# Antibody recognition of a PilZ domain-containing protein

The target is a PilZ domain-containing protein from Pseudomonadaceae.

Target sequence: MVGKSVQATMLVPRSNGRGLIFSEVRVVRAFDYPIAGRSFRFAIHPPVAPLGRVAYVISEFKTGRQCGLLHMKAKRRLISAAERHLAEVVRVQGETELVRLIEQTQAEGTLNDY

Starting antibody Fv, with heavy (HC) and light (LC) chains each numbered sequentially: VH: QVQLQESGPGLVKPSETLSLTCTVSGFSVSDYNNHWVRQAPGKGLEWLGVITEDGSTYYNTPFTSRLTISVDTSKNQFSLKLSSVTAADTAVYYCARTQQRALSHWGQGTLVTVSS VL: EIVLTQSPDFQSVTPKEKVTITCRASQSVRFGLHWYQQKPDQSPKLLIKHIAILESGIPSRFSGSGSGTDFTLTINSLEAEDAATYYCQQSYSKIRTFGQGTKLEIK

This is the structural model for those sequences.
């Protein structure tokens, strides 16, 4: 077991063209990431269905909402690649606004818990 | 394998404190949200409260003044104390753990009778 | 407090028939609606999570549907072993609640 994982699987939302459905995915890695002094969990998992050259998806754990895509196939650097992506998201969005968006999404409904 | 098991006295006198412990195995008690649920004889399930992985507690509204849920990580246990009990608190008490926000794993339940 | 009202309270059913149990929430619970089965003298067992997702090991004759405030548990072709009490439960609120239960008996 490499990386941090409390749960082996998680639910993620997706559209089937007719509405919202939930799919279960295998959690390959999980990690906690600090934003504005708050801690949030993210998971790295395969895409639900093939998605071009995407090898992994970064999702916010509680809601299953996609936060990024990774094209690398090797597993050994997944967490640091995901952290670099999240750092760019923080830079573009700002820490305070990103925390607000994550918490608003969680308040609308969560699919997973720790 | 995940297991939860309730323990504690089966008989409690009115006005005293009902105290139960849930011993868990197959997971760390501090990694999951852990719940207490009860069922009075012949009645439905009643959710009592939860202690979350970060130690926060949330109690069902009728119980906010009488209920305490706590955790002991060194023993891998979480506990319920319900003060000032009456005959209305006679029930089977279950501990349970969530996965994906649903109550996926349950103890076997323990009957607590409140009687003089 | 979010109240869940099940219908019916009790149903006597013949094996192989289709059974439908409803759960109505007093306000939207979005996707946070789960179903449990409880047989006499046993602990509750999770059947369905998040409206329609079958828990591992649950027979495919069980299904769930609905949205927001109105939810349905369906048993296609009832088996004798399905005689039990069924509960809906919401996890949308920090204060969880159960429905009052629906007892199924075999004729």
């Amino acid at each position: 077991m490499v990386g941090k994982s409390v749960q082996a699987t998680m639910l993620v939302p997706r559209s089937n063209g007719r509405g919202l459905i939930f799919s279960e995915v295998r959690v390959v890695r999980a990690f906690d990431y600090p934003i504005a002094g708050r801690s949030f969990r993210f998971a790295i998992h395969p895409p639900v269905a093939p998605l071009g050259r995407v090898a992994y998806v970064i999702s916010e754990f509680k809601t299953g909402r996609q936060c990024g895509l990774l094209h690398m196939k090797a597993k050994r650097r997944l967490i640091s690649a995901a952290e670099r992506h999240l750092a760019e998201v923080v830079r573009v969005q700002g820490e305070t606004e990103l925390v607000r968006l994550i918490e608003q999404t969680q308040a609308e409904g969560t699919l997973n818990d720790y | 394998q995940v297991q939860l098991q309730e323990s504690g006295p089966g008989l409690v006198k009115p006005s005293e404190t009902l105290s139960l412990t849930c011993t868990v195995s197959g997971f760390s008690v501090s990694d999951y949200n852990n719940h207490w649920v009860r069922q009075a004889p012949g009645k439905g399930l009643e959710w009592l409260g939860v202690i979350t992985e970060d130690g926060s507690t949330y109690y069902n509204t009728p119980f906010t003044s009488r209920l305490t849920i706590s955790v002991d990580t060194s023993k891998n246990q979480f506990s319920l104390k319900l003060s000032s009990v009456t005959a209305a608190d006679t029930a089977v008490y279950y501990c349970a753990r969530t996965q994906q926000r649903a109550l996926s794993h349950w103890g076997q339940g323990t009957l607590v009778t409140v009687s003089s | 407090e979010i109240v869940l009202t099940q219908s019916p309270d009790f149903q006597s059913v013949t094996p192989k028939e289709k059974v439908t149990i409803t759960c109505r929430a007093s306000q939207s619970v979005r996707f946070g609606l789960h179903w449990y089965q409880q047989k006499p003298d046993q602990s509750p067992k999770l059947l369905i999570k998040h409206i329609a997702i079958l828990e591992s090991g649950i027979p495919s004759r069980f299904s769930g549907s609905g949205s927001g405030t109105d939810f349905t548990l369906t048993i296609n072709s009832l088996e004798a072993e399905d005689a039990a009490t069924y509960y809906c439960q919401q996890s949308y609120s920090k204060i969880r609640t159960f429905g009052q239960g629906t007892k199924l008996e075999i004729k």

All structures and binding effects described here are computed predictions rather than measurements.

## CDR-H3 and the neighbouring light-chain loops

The first variant is HC Q100L/LC H50I. HC Gln100, in CDR-H3, hydrogen-bonds to target Thr9 and Glu24, while LC His50, in CDR-L2, rests against target Leu111 and bonds to its backbone. Both touch target Leu11. Predicted affinity is far lower than for the starting design, and no reliable complex emerges. Aliphatic side chains cannot make those hydrogen bonds, although either mutation could be responsible.

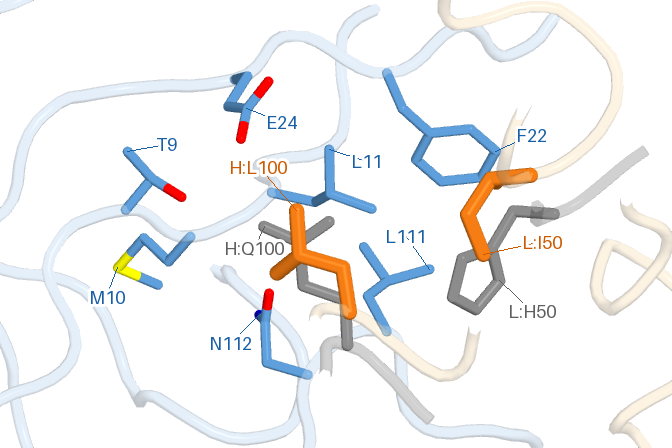
HC Q100L/LC H50I near target Thr9, Leu11, Glu24 and Leu111, with old side chains gray, new ones orange and target residues blue. The close-ups each come from a single predicted structure, whose polar contacts are dashed; the text counts only contacts that most of the models share.

HC R101Y/LC F31Y alters HC Arg101, which lies along target Thr110 to Asp113, and LC Phe31 of CDR-L1, which touches target Leu20 and Phe22. This variant scores about level with the start and is not kept. Both tyrosines reproduce the old contacts, including the hydrogen bond to target Thr110, which may explain the tolerance.

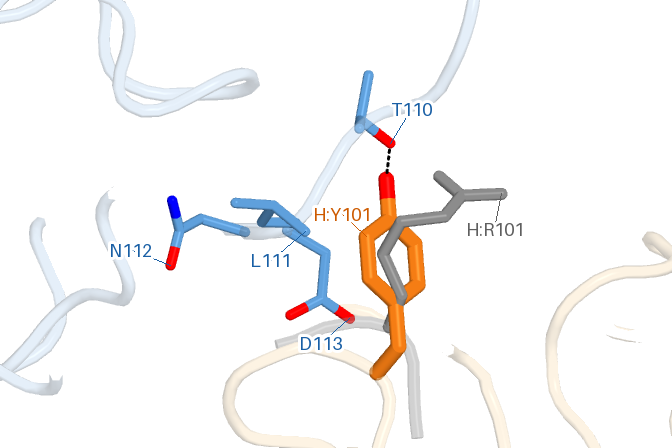
HC R101Y beside target Thr110 to Asp113.

HC Q100H puts an imidazole in place of the amide that bridges target Thr9 and Glu24. Computed binding goes up, and this becomes the working design. The histidine gives up the Glu24 hydrogen bond but bonds to both the side chain and backbone of Thr9, while lying against target Met10, Leu11 and Glu24. Elsewhere, LC His50 reaches target Phe22 and LC Tyr92 bonds to the backbone of target Ala107. A flat, polar ring seems to suit these strands by combining packing with hydrogen bonding.

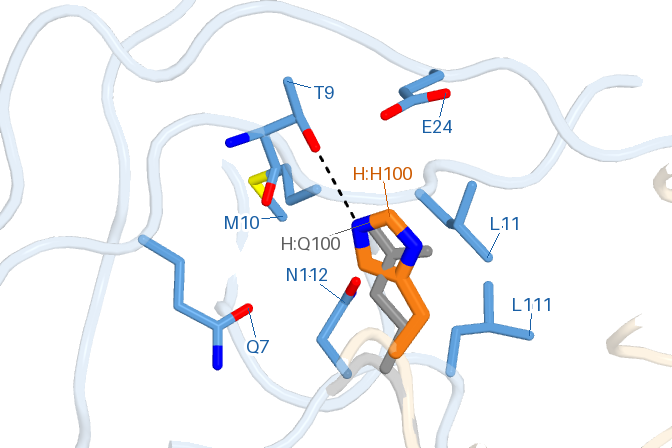
HC Q100H with target Thr9, Met10, Leu11 and Glu24.

HC T98S removes a methyl group from a CDR-H3 residue that hydrogen-bonds to target Asp113. The variant scores far below the working design and cannot be placed dependably on the target. Since serine keeps the hydroxyl, the branched shape of threonine may be what orients that group or supports the loop.

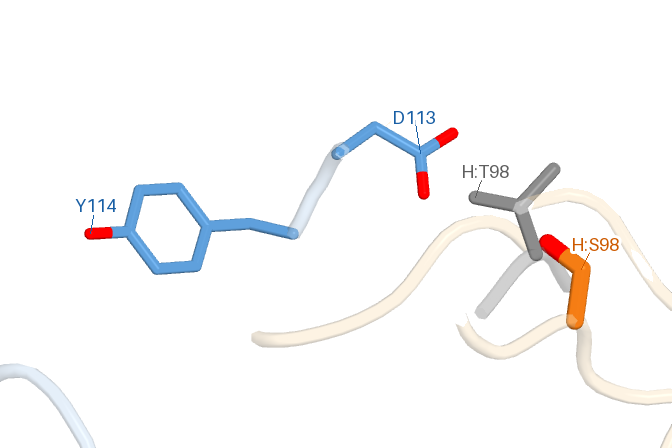
HC T98S near target Asp113 and Tyr114.

HC H100S trades the ring contacting target Thr9 to Leu11 and Glu24 for a small polar side chain. By the model, the variant is much less likely to bind, and its position is uncertain. Serine is probably too short to span the surface that glutamine and histidine reach.

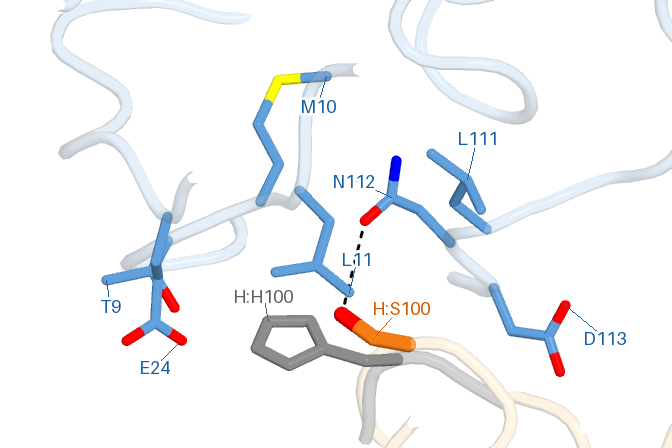
HC H100S facing target Thr9, Met10, Leu11 and Glu24.

## CDR-L1, CDR-H1 and CDR-H2

LC R30K changes a CDR-L1 arginine that touches target Glu108 and bonds to its backbone. Predicted affinity is essentially unchanged, and arginine stays. Lysine keeps the packing without the hydrogen bond, suggesting that this bond contributes little.

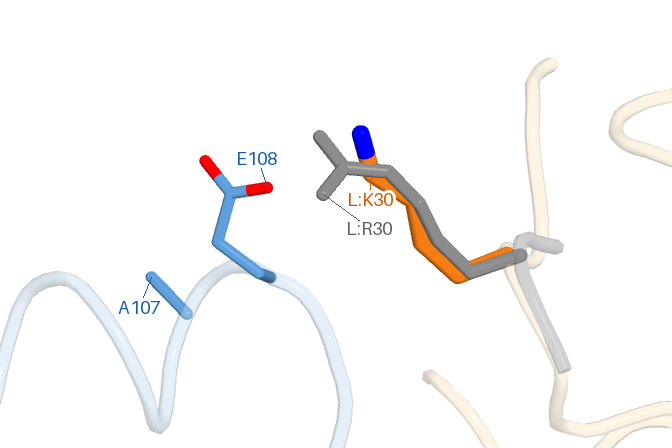
LC R30K beside target Ala107 and Glu108.

HC S30Y/R101Y enlarges a CDR-H1 serine that has no persistent target contact and replaces the arginine along target Thr110 to Asp113. Computed binding goes down sharply, leaving no trustworthy structure. The earlier tolerance of HC Tyr101 casts suspicion on HC Tyr30, but the background now differs, so the cause is unresolved.

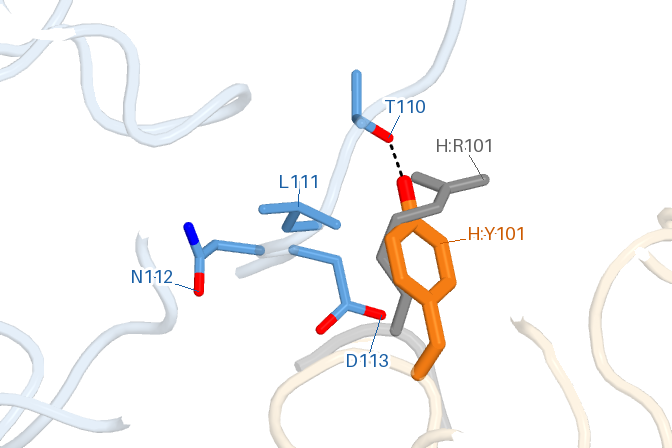
HC R101Y with target Thr110, Leu111, Asn112 and Asp113.

HC D31Q neutralizes a CDR-H1 aspartate that only grazes target Lys4 and Tyr114. The variant scores about the same and is set aside. Glutamine merely brushes target Ser5 and Tyr114, consistent with a permissive position at the rim.

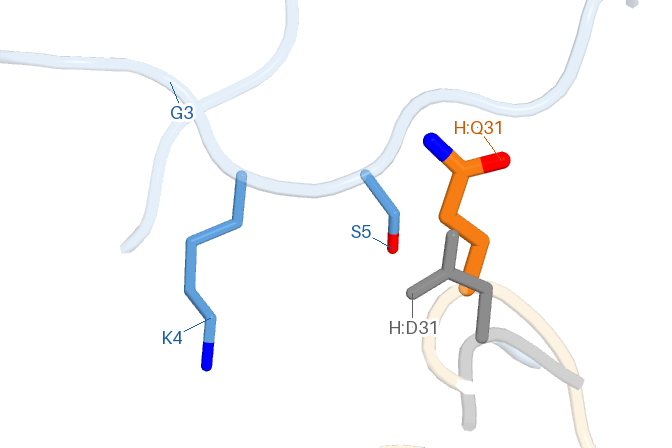
HC D31Q near target Gly3, Lys4 and Ser5.

In CDR-H2, HC E53Y introduces an aromatic ring where glutamate lies against target Tyr114. Predicted affinity is lower. The tyrosine still touches Tyr114, but the backbone of HC Arg101 loses its hydrogen bond to target Asp113, so the bulkier residue may displace the end of the target chain.

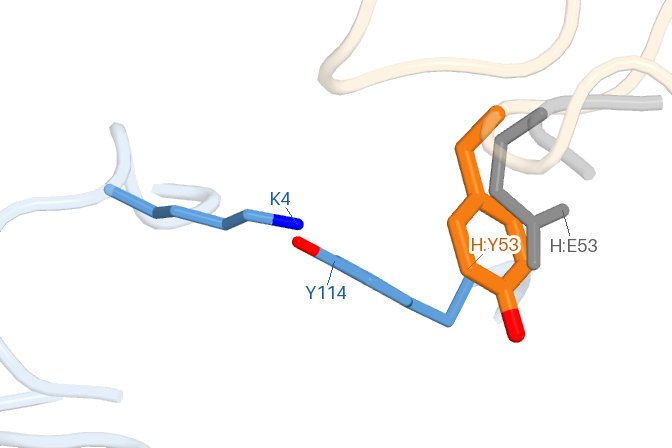
HC E53Y with target Lys4 and Tyr114.

LC G32N adds a side chain at a CDR-L1 position with no lasting target contact. This variant scores above the working design and replaces it. The asparagine bonds to the backbone of target Thr110, and LC Phe31 now also touches that residue. LC Arg30 loses its backbone bond to target Glu108, and LC His50 its contact with target Leu11. Securing the target loop with a short amide apparently outweighs these losses.

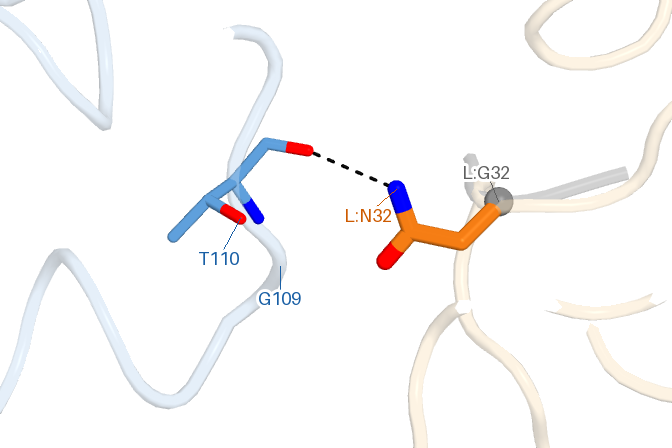
LC G32N beside target Gly109 and Thr110.

HC E53Q removes the charge from the glutamate next to target Tyr114 while preserving its size. Computed binding holds steady, and the mutation is not adopted here. Glutamine makes the same contact, which suggests that the charge is dispensable.

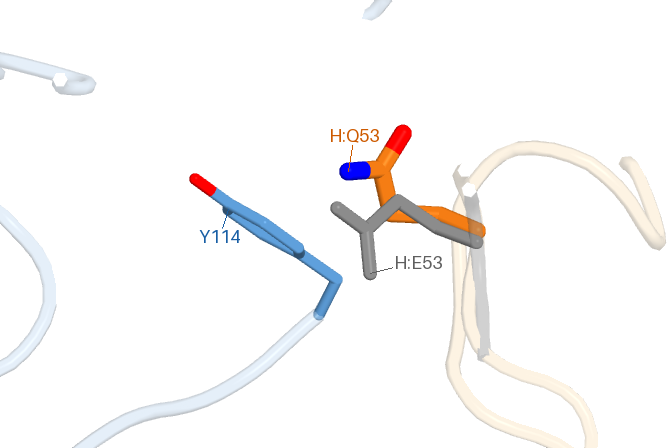
HC E53Q next to target Tyr114.

## Around the target's strands and C-terminal loop

HC T98W/LC H50T alters both chains. HC Thr98 now bonds to target Asp113 and the backbone of Tyr114, while LC His50 contacts target Phe22 and Leu111 and bonds to the latter's backbone. The model finds the variant far less likely to bind and settles on no clear arrangement. Tryptophan may crowd its site and threonine may fall short of Leu111, but the effects cannot be separated.

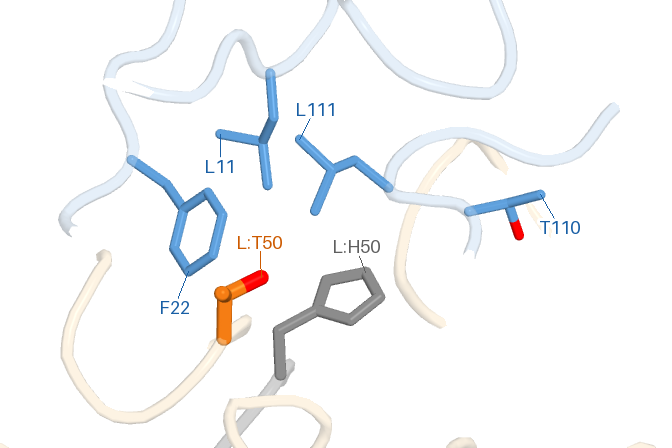
LC H50T among target Leu11, Phe22, Thr110 and Leu111.

HC E53V/H100L puts aliphatic residues in place of the glutamate on target Tyr114 and the histidine bonded to target Thr9. Predicted affinity is much lower, with no convincing complex. Both variants containing HC Leu100 fare poorly, which fits a need for hydrogen bonding there, though neither tests leucine alone.

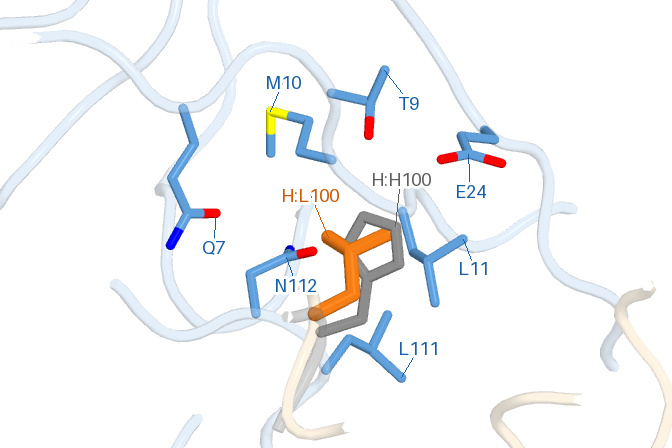
HC H100L with target Thr9, Met10, Leu11 and Glu24.

LC F31Y, this time alone, adds a hydroxyl to a ring that now contacts target Phe22 and Gly109 to Leu111. Computed binding goes down. The tyrosine bonds to the backbone of target Gly109 and LC Arg30 regains its bond to target Glu108, but the ring loses contact with target Thr110. That contact appears only after LC G32N, which might explain why the earlier variant with LC Tyr31 shows no penalty.

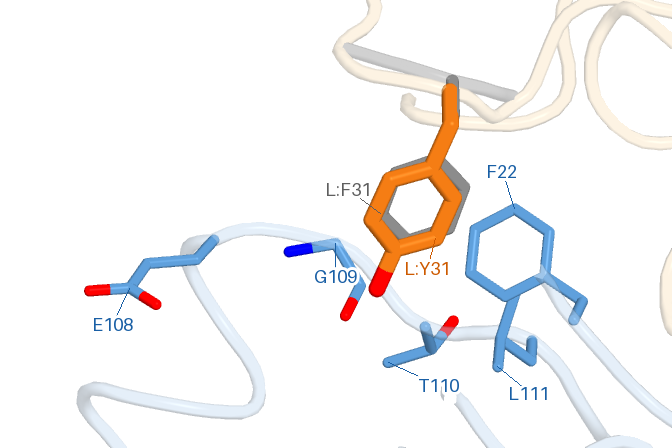
LC F31Y beside target Phe22 and Glu108 to Leu111.

HC H100Q/R101Y restores glutamine opposite target Thr9 and replaces the arginine along target Thr110 to Asp113. The variant scores far below the working design and lacks a well-defined binding mode. Losing histidine probably costs something, but this same pair of residues is tolerated in the second variant, and the contacts do not explain so large a drop.

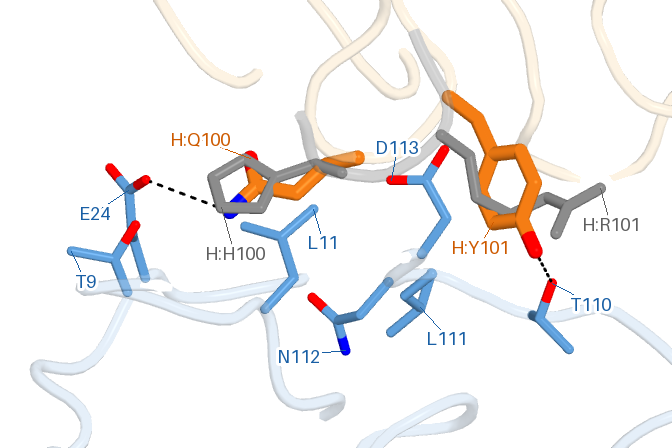
HC H100Q/R101Y with target Thr9, Leu11, Glu24 and Thr110 to Asp113.

HC D31E/R101K conserves the charges of the aspartate skimming target Lys4 and Tyr114 and of the arginine bonded to target Thr110. Predicted affinity is about the same, so the working design stands. Lysine reproduces the arginine's contacts, and the glutamate gains a hydrogen bond to target Ser5 without evident benefit. The guanidinium group appears unnecessary.

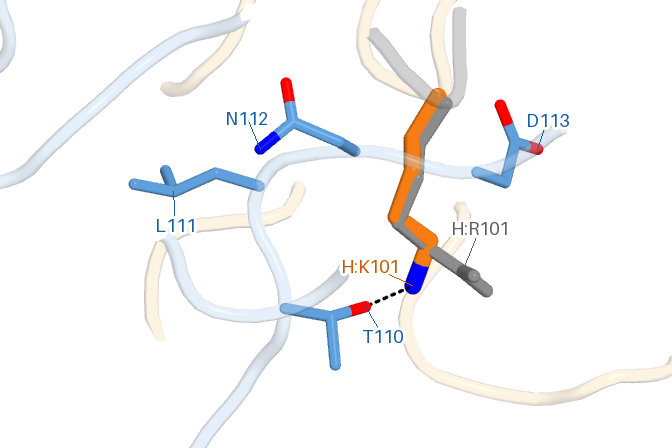
HC R101K along target Thr110 to Asp113.

HC E53Q/R101M neutralizes both the glutamate against target Tyr114 and the arginine along target Thr110 to Asp113. Computed binding goes up, and both mutations enter the working design. HC Gln53 keeps its packing and bonds to target Arg41, while HC Met101 covers the same stretch as arginine without its hydrogen bonds. CDR-H1 contacts also shift: the HC Asp31 backbone bonds to target Gln7, and HC Tyr32 to the backbone of target Ala8. LC Phe31 regains target Leu20, whereas target Tyr114 loses packing with HC Tyr32 and backbone hydrogen bonds with HC Asn33 and Thr98. Because HC E53Q alone changes little, the gain probably involves methionine, either independently or together with the glutamine.

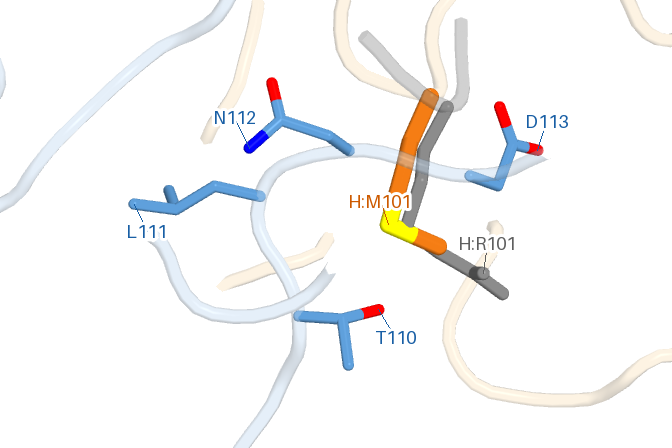
HC R101M against target Thr110, Leu111, Asn112 and Asp113.

## The interface as a whole

The best design carries HC E53Q/Q100H/R101M and LC G32N. Its predicted affinity is far higher than that of the starting design, and its interface is modelled with confidence.

Final sequence: VH: QVQLQESGPGLVKPSETLSLTCTVSGFSVSDYNNHWVRQAPGKGLEWLGVITQDGSTYYNTPFTSRLTISVDTSKNQFSLKLSSVTAADTAVYYCARTQHMALSHWGQGTLVTVSS VL: EIVLTQSPDFQSVTPKEKVTITCRASQSVRFNLHWYQQKPDQSPKLLIKHIAILESGIPSRFSGSGSGTDFTLTINSLEAEDAATYYCQQSYSKIRTFGQGTKLEIK

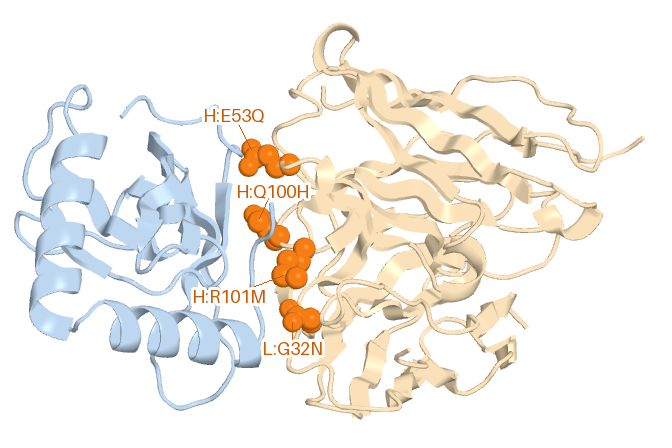
The final complex, with the target pale blue, the binder pale orange and side chains that differ from the start as orange spheres.

On the target's strands, the predictions favor a polar ring at HC 100, where histidine bonds to Thr9 and packs against Met10, Leu11 and Glu24. Along the target's C-terminal loop, they favor a long, flexible side chain at HC 101, best seen as methionine paired with HC Gln53, and a short amide at LC 32 to engage the Thr110 backbone. LC Phe31 and His50 cover the hydrophobic target residues Phe22 and Leu111. Target Asp113 is held by hydrogen bonds from HC Thr98 and Asn33 and by a salt bridge with LC Arg96. HC 31 and LC 30 accept similar polar residues with little effect.

The predictions disfavor serine at HC 98 or 100, tyrosine at HC 53 and, once LC Asn32 is present, tyrosine at LC 31. On the weaker evidence of paired mutations, they also argue against leucine at HC 100, replacing LC His50, and large aromatic residues at HC 30, HC 98 or, in the later backgrounds, HC 101.